# Antibody contacts around a lysine on a molybdate transport regulator

A helical lysine on the target lies among three side chains of the starting antibody: two aspartates form salt bridges with it, and a glutamine adds a hydrogen bond. The target is a molybdate transport system regulatory protein from Bacteroidota, possibly just one domain of it, and the binder is an antibody Fv. All structures and binding outcomes here are computed, and none is measured.

Target sequence: MKKSTVKLKSKLWIEINGIKCFGPGPCTLLELIEETGSISQAAKKMNMSYKKAWEIVSRLNDVTGHQFVLSNTGGEHGGGSHISDKAKEMIRNYQHLQERLQGFLEREEGFIDI

Starting antibody: VH: QVQLQESGPGLVKPSETLSLTCTVSGGSISRKGLLWGWIRQPPGKGLEWIGSILHDRFAEYNPSLKSRVTISVDTSKNQFSLKMNSMTAADTAVYYCARQSLRYDRRGRIAAAFTIDYWGQGTLVTVSS VL: QSALTQPPSVSGAPGQRVAISCTGSSATIGEENPVHWYQQLPRTAPKLLIYGNNQRPSGVPDRFSGSQSGTSASLVITGLQPEDEADYFCQSDDDSLIADVFGTGTKVTVL

This is the structural model for those sequences.
């Protein structure tokens, strides 16, 4: 009988007051905003509408009480944006937790014996 | 208090270009976080989104119309416009301009979502020879 | 297929319950694609009726309610009134087209 390969998969997201506000999508969006300097360009790179990208950022701001995306001097939203220190902190904390979660799941893969 | 008013010709000949303008009063078109859009409704039929634009002139268009549609903003006149090339009888419709804004509902699970909060009254555009 | 499909018409007597379905796909209806509903009274522009699947703006009677399950949404009118005779449209984002999409529309007739 062939031995099966078991891999444990997960999806980690953050809810604040019952509202899902951070996960893989928002994390990637914020990183792309910092890289491109533009919410619009970040959205395009993710095959996401500007409307949806703005909704993600606005939800983060509303539920956390912090501004995650800031305008650069001489720019408006969609051109001349960067992420705040709070956003950078959230990205780092989320990625650290994701790494720790994945490490735990890898150690537990033997628990599922098929 | 925000009002949108469409203006432009009611009759367009086949193959010609439609040009419509939406005049915004009671609010600024330059306000951050707003989308300004065009929606049409053929007589007796449903609504079709044409496209939307930000005050910084980034626009998104319905893919089925994208090749012949341009939306633009004139911040000095507080207006945005629709230009649609190569009109045919199938383009006969009531054309609405519209504003989308974020709606916040802290009681619900939707903390921020764009909805259309203001519509123009609509203008009928007939494509006929 | 990226369109949102609605029945062309539904009818009911005053006081009855009617339901309007909005059928989409994984690209148009789901956790990240809330459904909004617009009411269009005869010869008028549409107006927002329900947003975020199930939220009523101020001024909308509680006989209107919305829900979403899987790739479908529903608008329910209880206690149907003559003034509810109108066209009703669902709306969401289509992630595959990167576009706003409206449902095909449903005419509600009050008998």
């Amino acid at each position: 009988m062939k031995k099966s390969t078991v891999k444990l998969k997960s999806k980690l997201w953050i809810e604040i007051n019952g509202i899902k506000c951070f996960g893989p999508g928002p994390c990637t969006l914020l990183e792309l905003i910092e890289e491109t300097g533009s919410i619009s360009q970040a959205a395009k790179k993710m095959n996401m509408s500007y409307k949806k990208a703005w909704e993600i950022v606005s939800r983060l701001n509303d539920v956390t009480g912090h501004q995650f995306v800031l305008s650069n001097t001489g720019g408006e939203h969609g051109g001349g944006s960067h992420i705040s220190d709070k956003a950078k902190e959230m990205i780092r904390n989320y990625q650290h937790l994701q790494e720790r979660l994945q490490g735990f799941l890898e150690r537990e893969e033997g628990f599922i014996d098929i | 208090q925000v009002q949108l008013q469409e203006s432009g010709p009611g009759l367009v000949k086949p193959s010609e270009t439609l040009s419509l303008t939406c005049t915004v009063s009671g609010g600024s078109i330059s306000r951050k976080g707003l989308l300004w859009g065009w929606i049409r409704q053929p007589p007796g039929k449903g609504l079709e989104w044409i496209g939307s634009i930000l005050h910084d002139r980034f626009a998104e268009y319905n893919p089925s119309l994208k090749s012949r549609v341009t939306i633009s903003v004139d911040t000095s006149k507080n207006q945005f416009s629709l230009k649609m090339n190569s009109m045919t009888a199938a383009d006969t419709a009531v054309y609405y301009c519209a504003r989308q804004s974020l709606r916040y509902d802290r009681r619900g699970r939707i903390a921020a979502a764009f909805t259309i909060d203001y519509w123009g009254q609509g203008t009928l555009v007939t494509v006929s020879s | 297929q990226s369109a949102l499909t609605q029945p062309p018409s539904v009818s009911g007597a005053p006081g009855q319950r009617v339901a309007i379905s909005c059928t989409g796909s994984s690209a148009t209806i789901g956790e990240e694609n809330p459904v909004h509903w617009y009411q269009q009274l005869p010869r008028t522009a549409p107006k927002l009726l329900i947003y975020g699947n199930n939220q009523r703006p101020s001024g909308v009677p509680d006989r209107f309610s919305g829900s979403q399950s899987g790739t479908s949404a529903s608008l329910v009118i209880t206690g149907l009134q003559p003034e509810d005779e109108a066209d009703y449209f669902c709306q969401s984002d289509d992630d595959s087209l990167i576009a706003d999409v409206f449902g095909t529309g449903t005419k509600v007739t009050v008998l």

Antibody residues carry H: for the heavy chain or L: for the light chain, and are numbered sequentially along each. Residues without a prefix belong to the target, including that lysine, Lys51. Each design makes one substitution in the current lead, initially the starting antibody, and is compared with it.

## The surface around Tyr50 and Trp54

What does H:Phe114Trp do in CDR-H3?

Prediction: The design ranks about level with the current lead and is not kept. Both rings pack against Lys51, Trp54 and Glu55. Tryptophan adds a hydrogen bond to the Lys51 backbone, but the bond from the antibody's backbone to Glu55 disappears, so gain and loss may cancel.

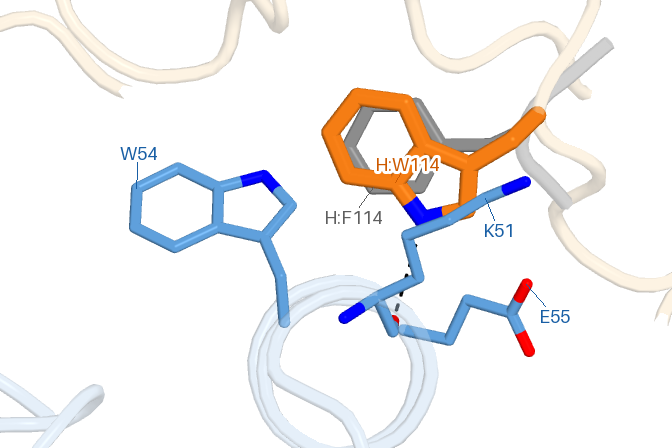
H:Phe114Trp beside Lys51, Trp54 and Glu55, with the old side chain gray, the new one orange and target residues blue. Throughout, dashed lines are the polar contacts of just the one model drawn; the text goes by what most predictions agree on, which may be fewer bonds.

How does H:Phe58Tyr fare in CDR-H2?

Prediction: It is favored by the calculation and becomes the current lead. Phenylalanine lies against Ser40 and Tyr50. Tyrosine keeps only the Ser40 contact, while H:Leu35 now reaches Tyr50. A hydroxyl may suit the polar surroundings of Ser40, but no new hydrogen bond appears to support that explanation.

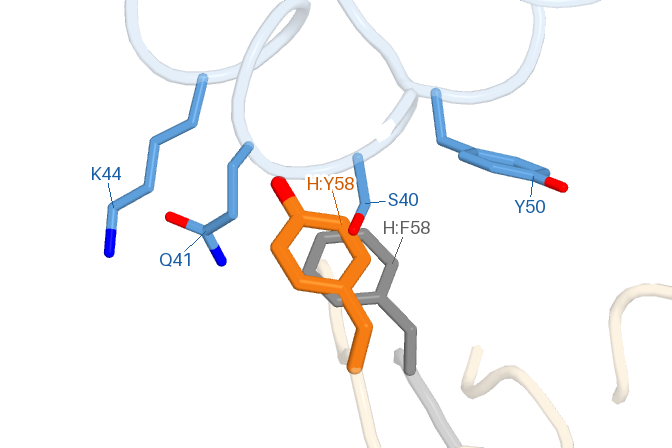
H:Phe58Tyr with Ser40, Gln41, Lys44 and Tyr50.

What follows from H:Asp56Glu, in the same loop?

Prediction: The design scores below the current lead and is dropped. Neither acid makes a lasting target contact. Elsewhere, H:Gln100 loses its hydrogen bond to Lys51 and H:Phe114 its packing against Glu55, suggesting that the longer side chain shifts how the antibody sits.

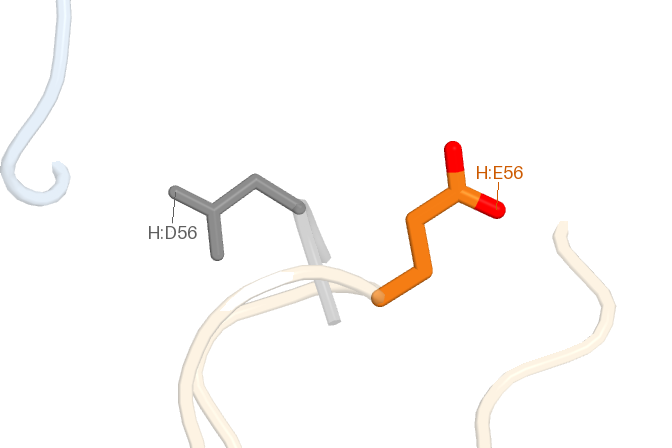
H:Asp56Glu, with the old binder overlaid on the new pose and no target residue near enough to draw.

How does H:Phe114His compare?

Prediction: It ranks far worse and is discarded. Phenylalanine covers Lys51, Trp54 and Glu55, whereas the histidine design has no reliable pose from which to read contacts. Since tryptophan is tolerated, the likely need is a large, mostly nonpolar ring, which the smaller, more polar imidazole cannot supply.

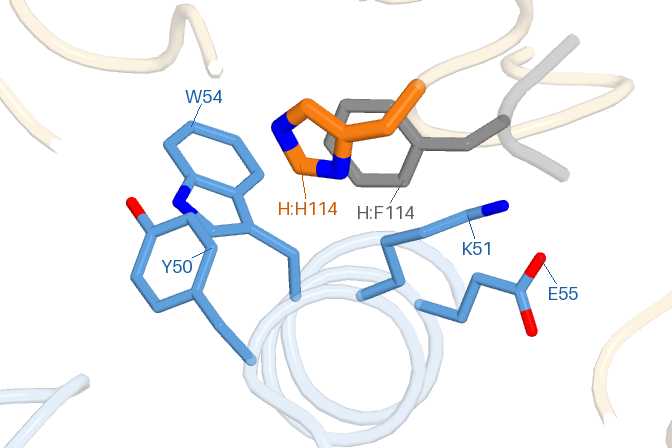
H:Phe114His with Tyr50, Lys51, Trp54 and Glu55.

What is the effect of H:Leu35Tyr in CDR-H1?

Prediction: The substitution is expected to reduce affinity, so leucine stays. Tyrosine preserves the packing against Tyr50 and Lys51 and adds a hydrogen bond to the Lys51 backbone. H:Ala111 also gains contact with Ser58, and L:Glu31 a salt bridge to Lys20. However, L:Asp93 loses its salt bridge to Lys51, and H:Leu102 leaves Trp54. The bulkier ring may disturb more central contacts than it creates.

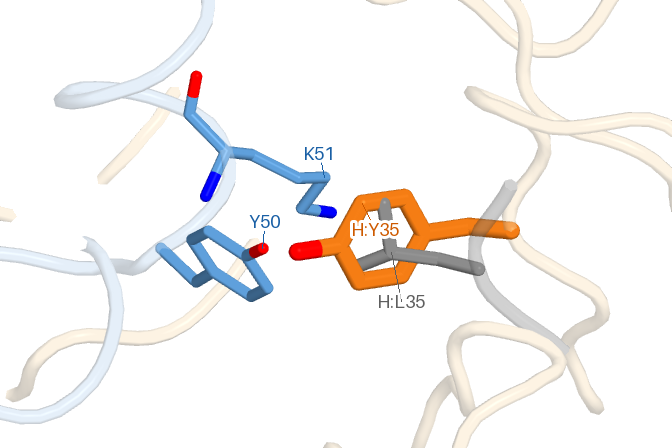
H:Leu35Tyr next to Tyr50 and Lys51.

## Along CDR-H3 and CDR-H2

What happens with H:Arg106Pro in CDR-H3?

Prediction: The ranking is essentially unchanged, and arginine is retained. Neither residue engages the target steadily. Proline removes a charge and restricts the backbone, and this part of the loop appears to accept both changes.

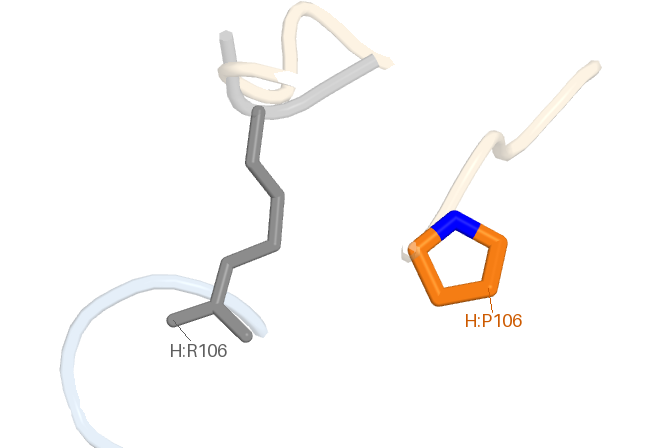
H:Arg106Pro, with the old binder superimposed on the new pose and no target residue within drawing range.

Where does H:Asp56Trp rank?

Prediction: It falls far below the current lead and is set aside. Aspartate has no stable target contact, yet with tryptophan the complex cannot be modelled with confidence. Glutamate keeps the charge and also ranks worse, so a short side chain may matter here, perhaps for the shape of CDR-H2.

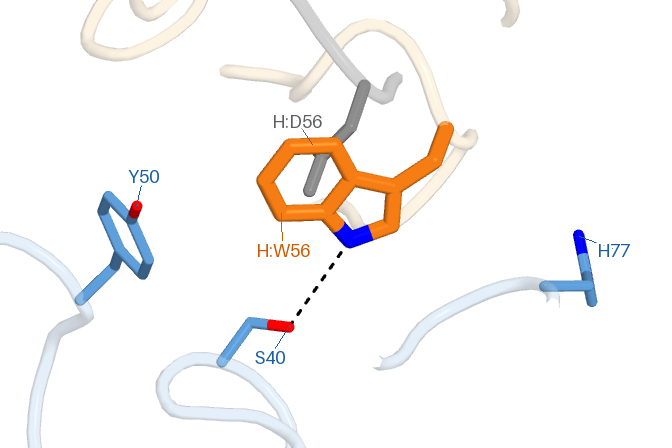
H:Asp56Trp with Ser40, Tyr50 and His77.

What comes of H:Ile110Leu in CDR-H3?

Prediction: The two designs score about alike, and isoleucine remains. It only grazes Arg59, and leucine makes no persistent contact. Moving the branch point of a hydrophobic side chain probably matters little when it is so lightly engaged.

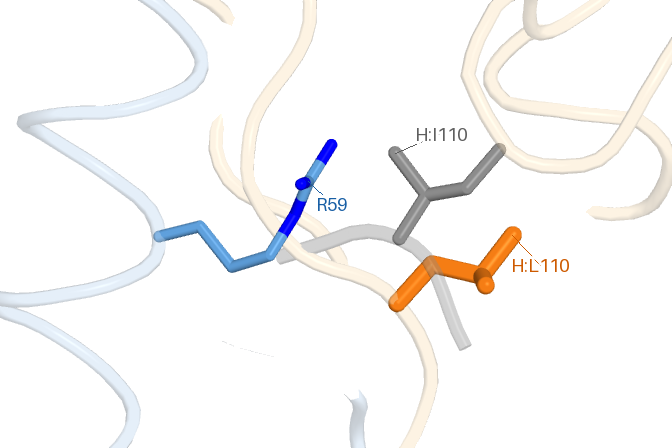
H:Ile110Leu near Arg59.

## The charged helix from Lys51 to Asp62

How does the calculation treat L:Asp100Gly in CDR-L3?

Prediction: It is strongly disfavored and is not carried forward. Aspartate forms a salt bridge with Lys51, and the glycine design yields no dependable pose. Losing a counter-charge for this lysine is a plausible cause, although glycine could also loosen the loop.

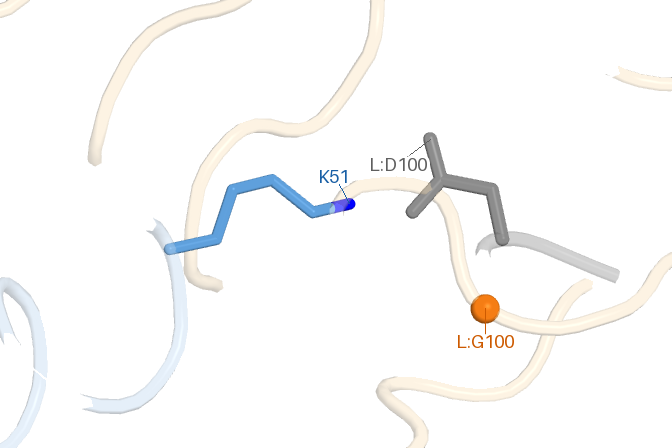
L:Asp100Gly and Lys51, with the variant placed on the earlier design's pose.

What does H:Tyr104Lys do in CDR-H3?

Prediction: It is expected to enhance affinity, and this design takes over as the current lead. Tyrosine merely brushes Ser58 and Asp62, whereas lysine forms a salt bridge with Asp62. A flexible, positive side chain seems to suit this acid better than a loosely placed ring.

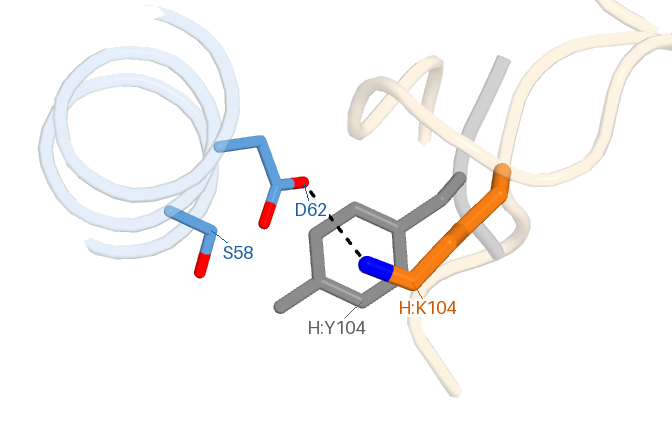
H:Tyr104Lys with Ser58 and Asp62.

How does H:Ala112Val fare, further along that loop?

Prediction: The design scores above the current lead and replaces it. Both residues hydrogen-bond to Arg59 through their backbone, and the one added contact lies elsewhere, between H:Tyr58 and Tyr50. Branched valine may steady the loop, though its own contacts do not explain the gain.

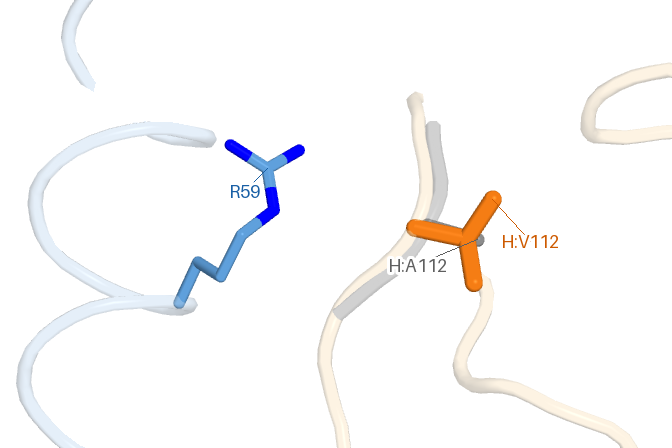
H:Ala112Val beside Arg59.

## CDR-L1 and the neighborhood of Glu55

What is the result of L:Glu32Asp in CDR-L1?

Prediction: It ranks about the same, and glutamate stays. The shorter acid keeps the backbone hydrogen bond to Lys52 but loses the salt bridge to Lys20. That bridge apparently contributes little, as is common for ion pairs exposed to water.

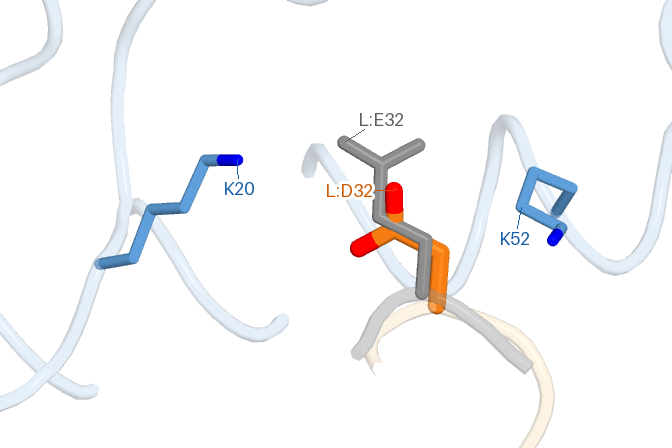
L:Glu32Asp with Lys20 and Lys52.

What about L:Pro34Tyr, in the same loop?

Prediction: The calculation shows no clear preference, so proline is kept. It has no steady contact, and tyrosine only just reaches Arg59. There seems to be room for a ring, but little for it to rest against.

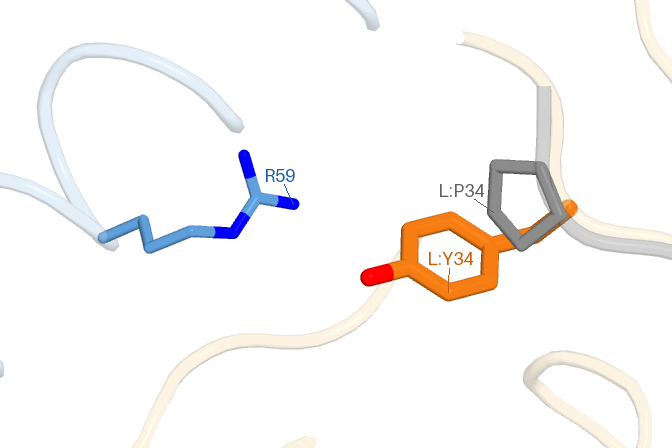
L:Pro34Tyr near Arg59.

How does H:Ala113Ser compare in CDR-H3?

Prediction: It scores on a par with the current lead and is not adopted. Serine turns alanine's marginal contact with Glu55 into a hydrogen bond. H:Ala111 gains packing against Arg59, while H:Tyr58 loses it against Tyr50. These shifts may balance, and the new bond may simply replace bonds to water.

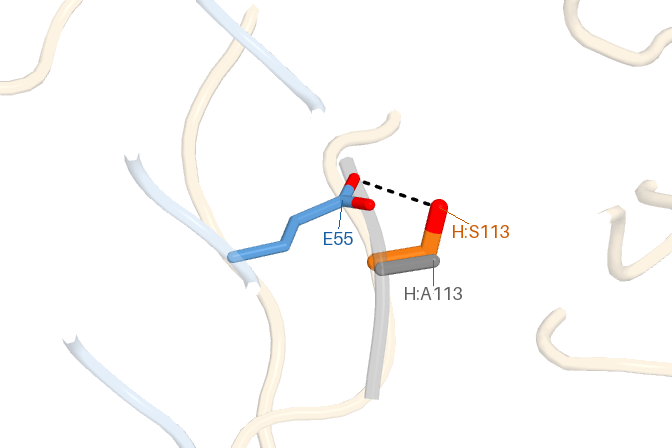
H:Ala113Ser beside Glu55.

## The assembled interface

The best design carries H:Phe58Tyr, H:Tyr104Lys and H:Ala112Val. It ranks far better than the starting antibody, and its interface is predicted with confidence.

Final antibody: VH: QVQLQESGPGLVKPSETLSLTCTVSGGSISRKGLLWGWIRQPPGKGLEWIGSILHDRYAEYNPSLKSRVTISVDTSKNQFSLKMNSMTAADTAVYYCARQSLRKDRRGRIAVAFTIDYWGQGTLVTVSS VL: QSALTQPPSVSGAPGQRVAISCTGSSATIGEENPVHWYQQLPRTAPKLLIYGNNQRPSGVPDRFSGSQSGTSASLVITGLQPEDEADYFCQSDDDSLIADVFGTGTKVTVL

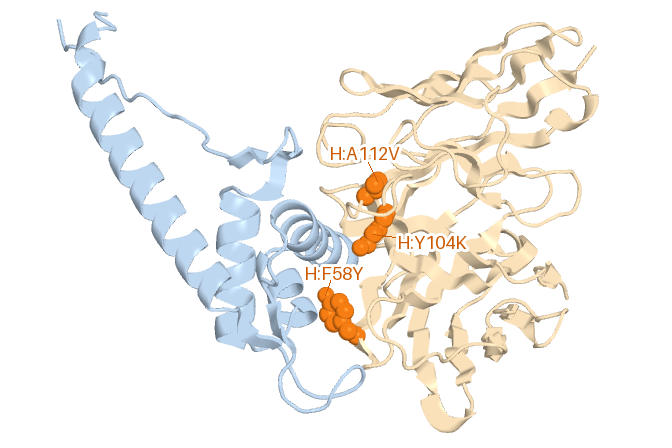
The whole final complex, with the target pale blue, the binder pale orange and side chains that differ from the start as orange spheres.

## What this target wants from a binder

The predictions favor surrounding Lys51 with acids and a hydrogen-bond partner: L:Asp100, L:Asp93 and H:Gln100. Of these, only L:Asp100 is tested directly. L:Asp95 pairs with the neighboring Lys52, while Asp62, further along the helix, is better served by lysine than tyrosine at H:104.

For packing, they favor a large aromatic, phenylalanine or tryptophan, at H:114 against Lys51, Trp54 and Glu55. Leucine is preferred to tyrosine at H:35, tyrosine to phenylalanine at H:58 beside Ser40, and valine to alanine at H:112, whose backbone bonds to Arg59.

The calculations argue against histidine at H:114, glycine at L:100, and glutamate or tryptophan at H:56, even though the aspartate there makes no steady contact. Extra hydrogen bonds alone are a poor guide: those added at H:35, H:113 and H:114 each coincide with a lost contact and bring no predicted gain in affinity.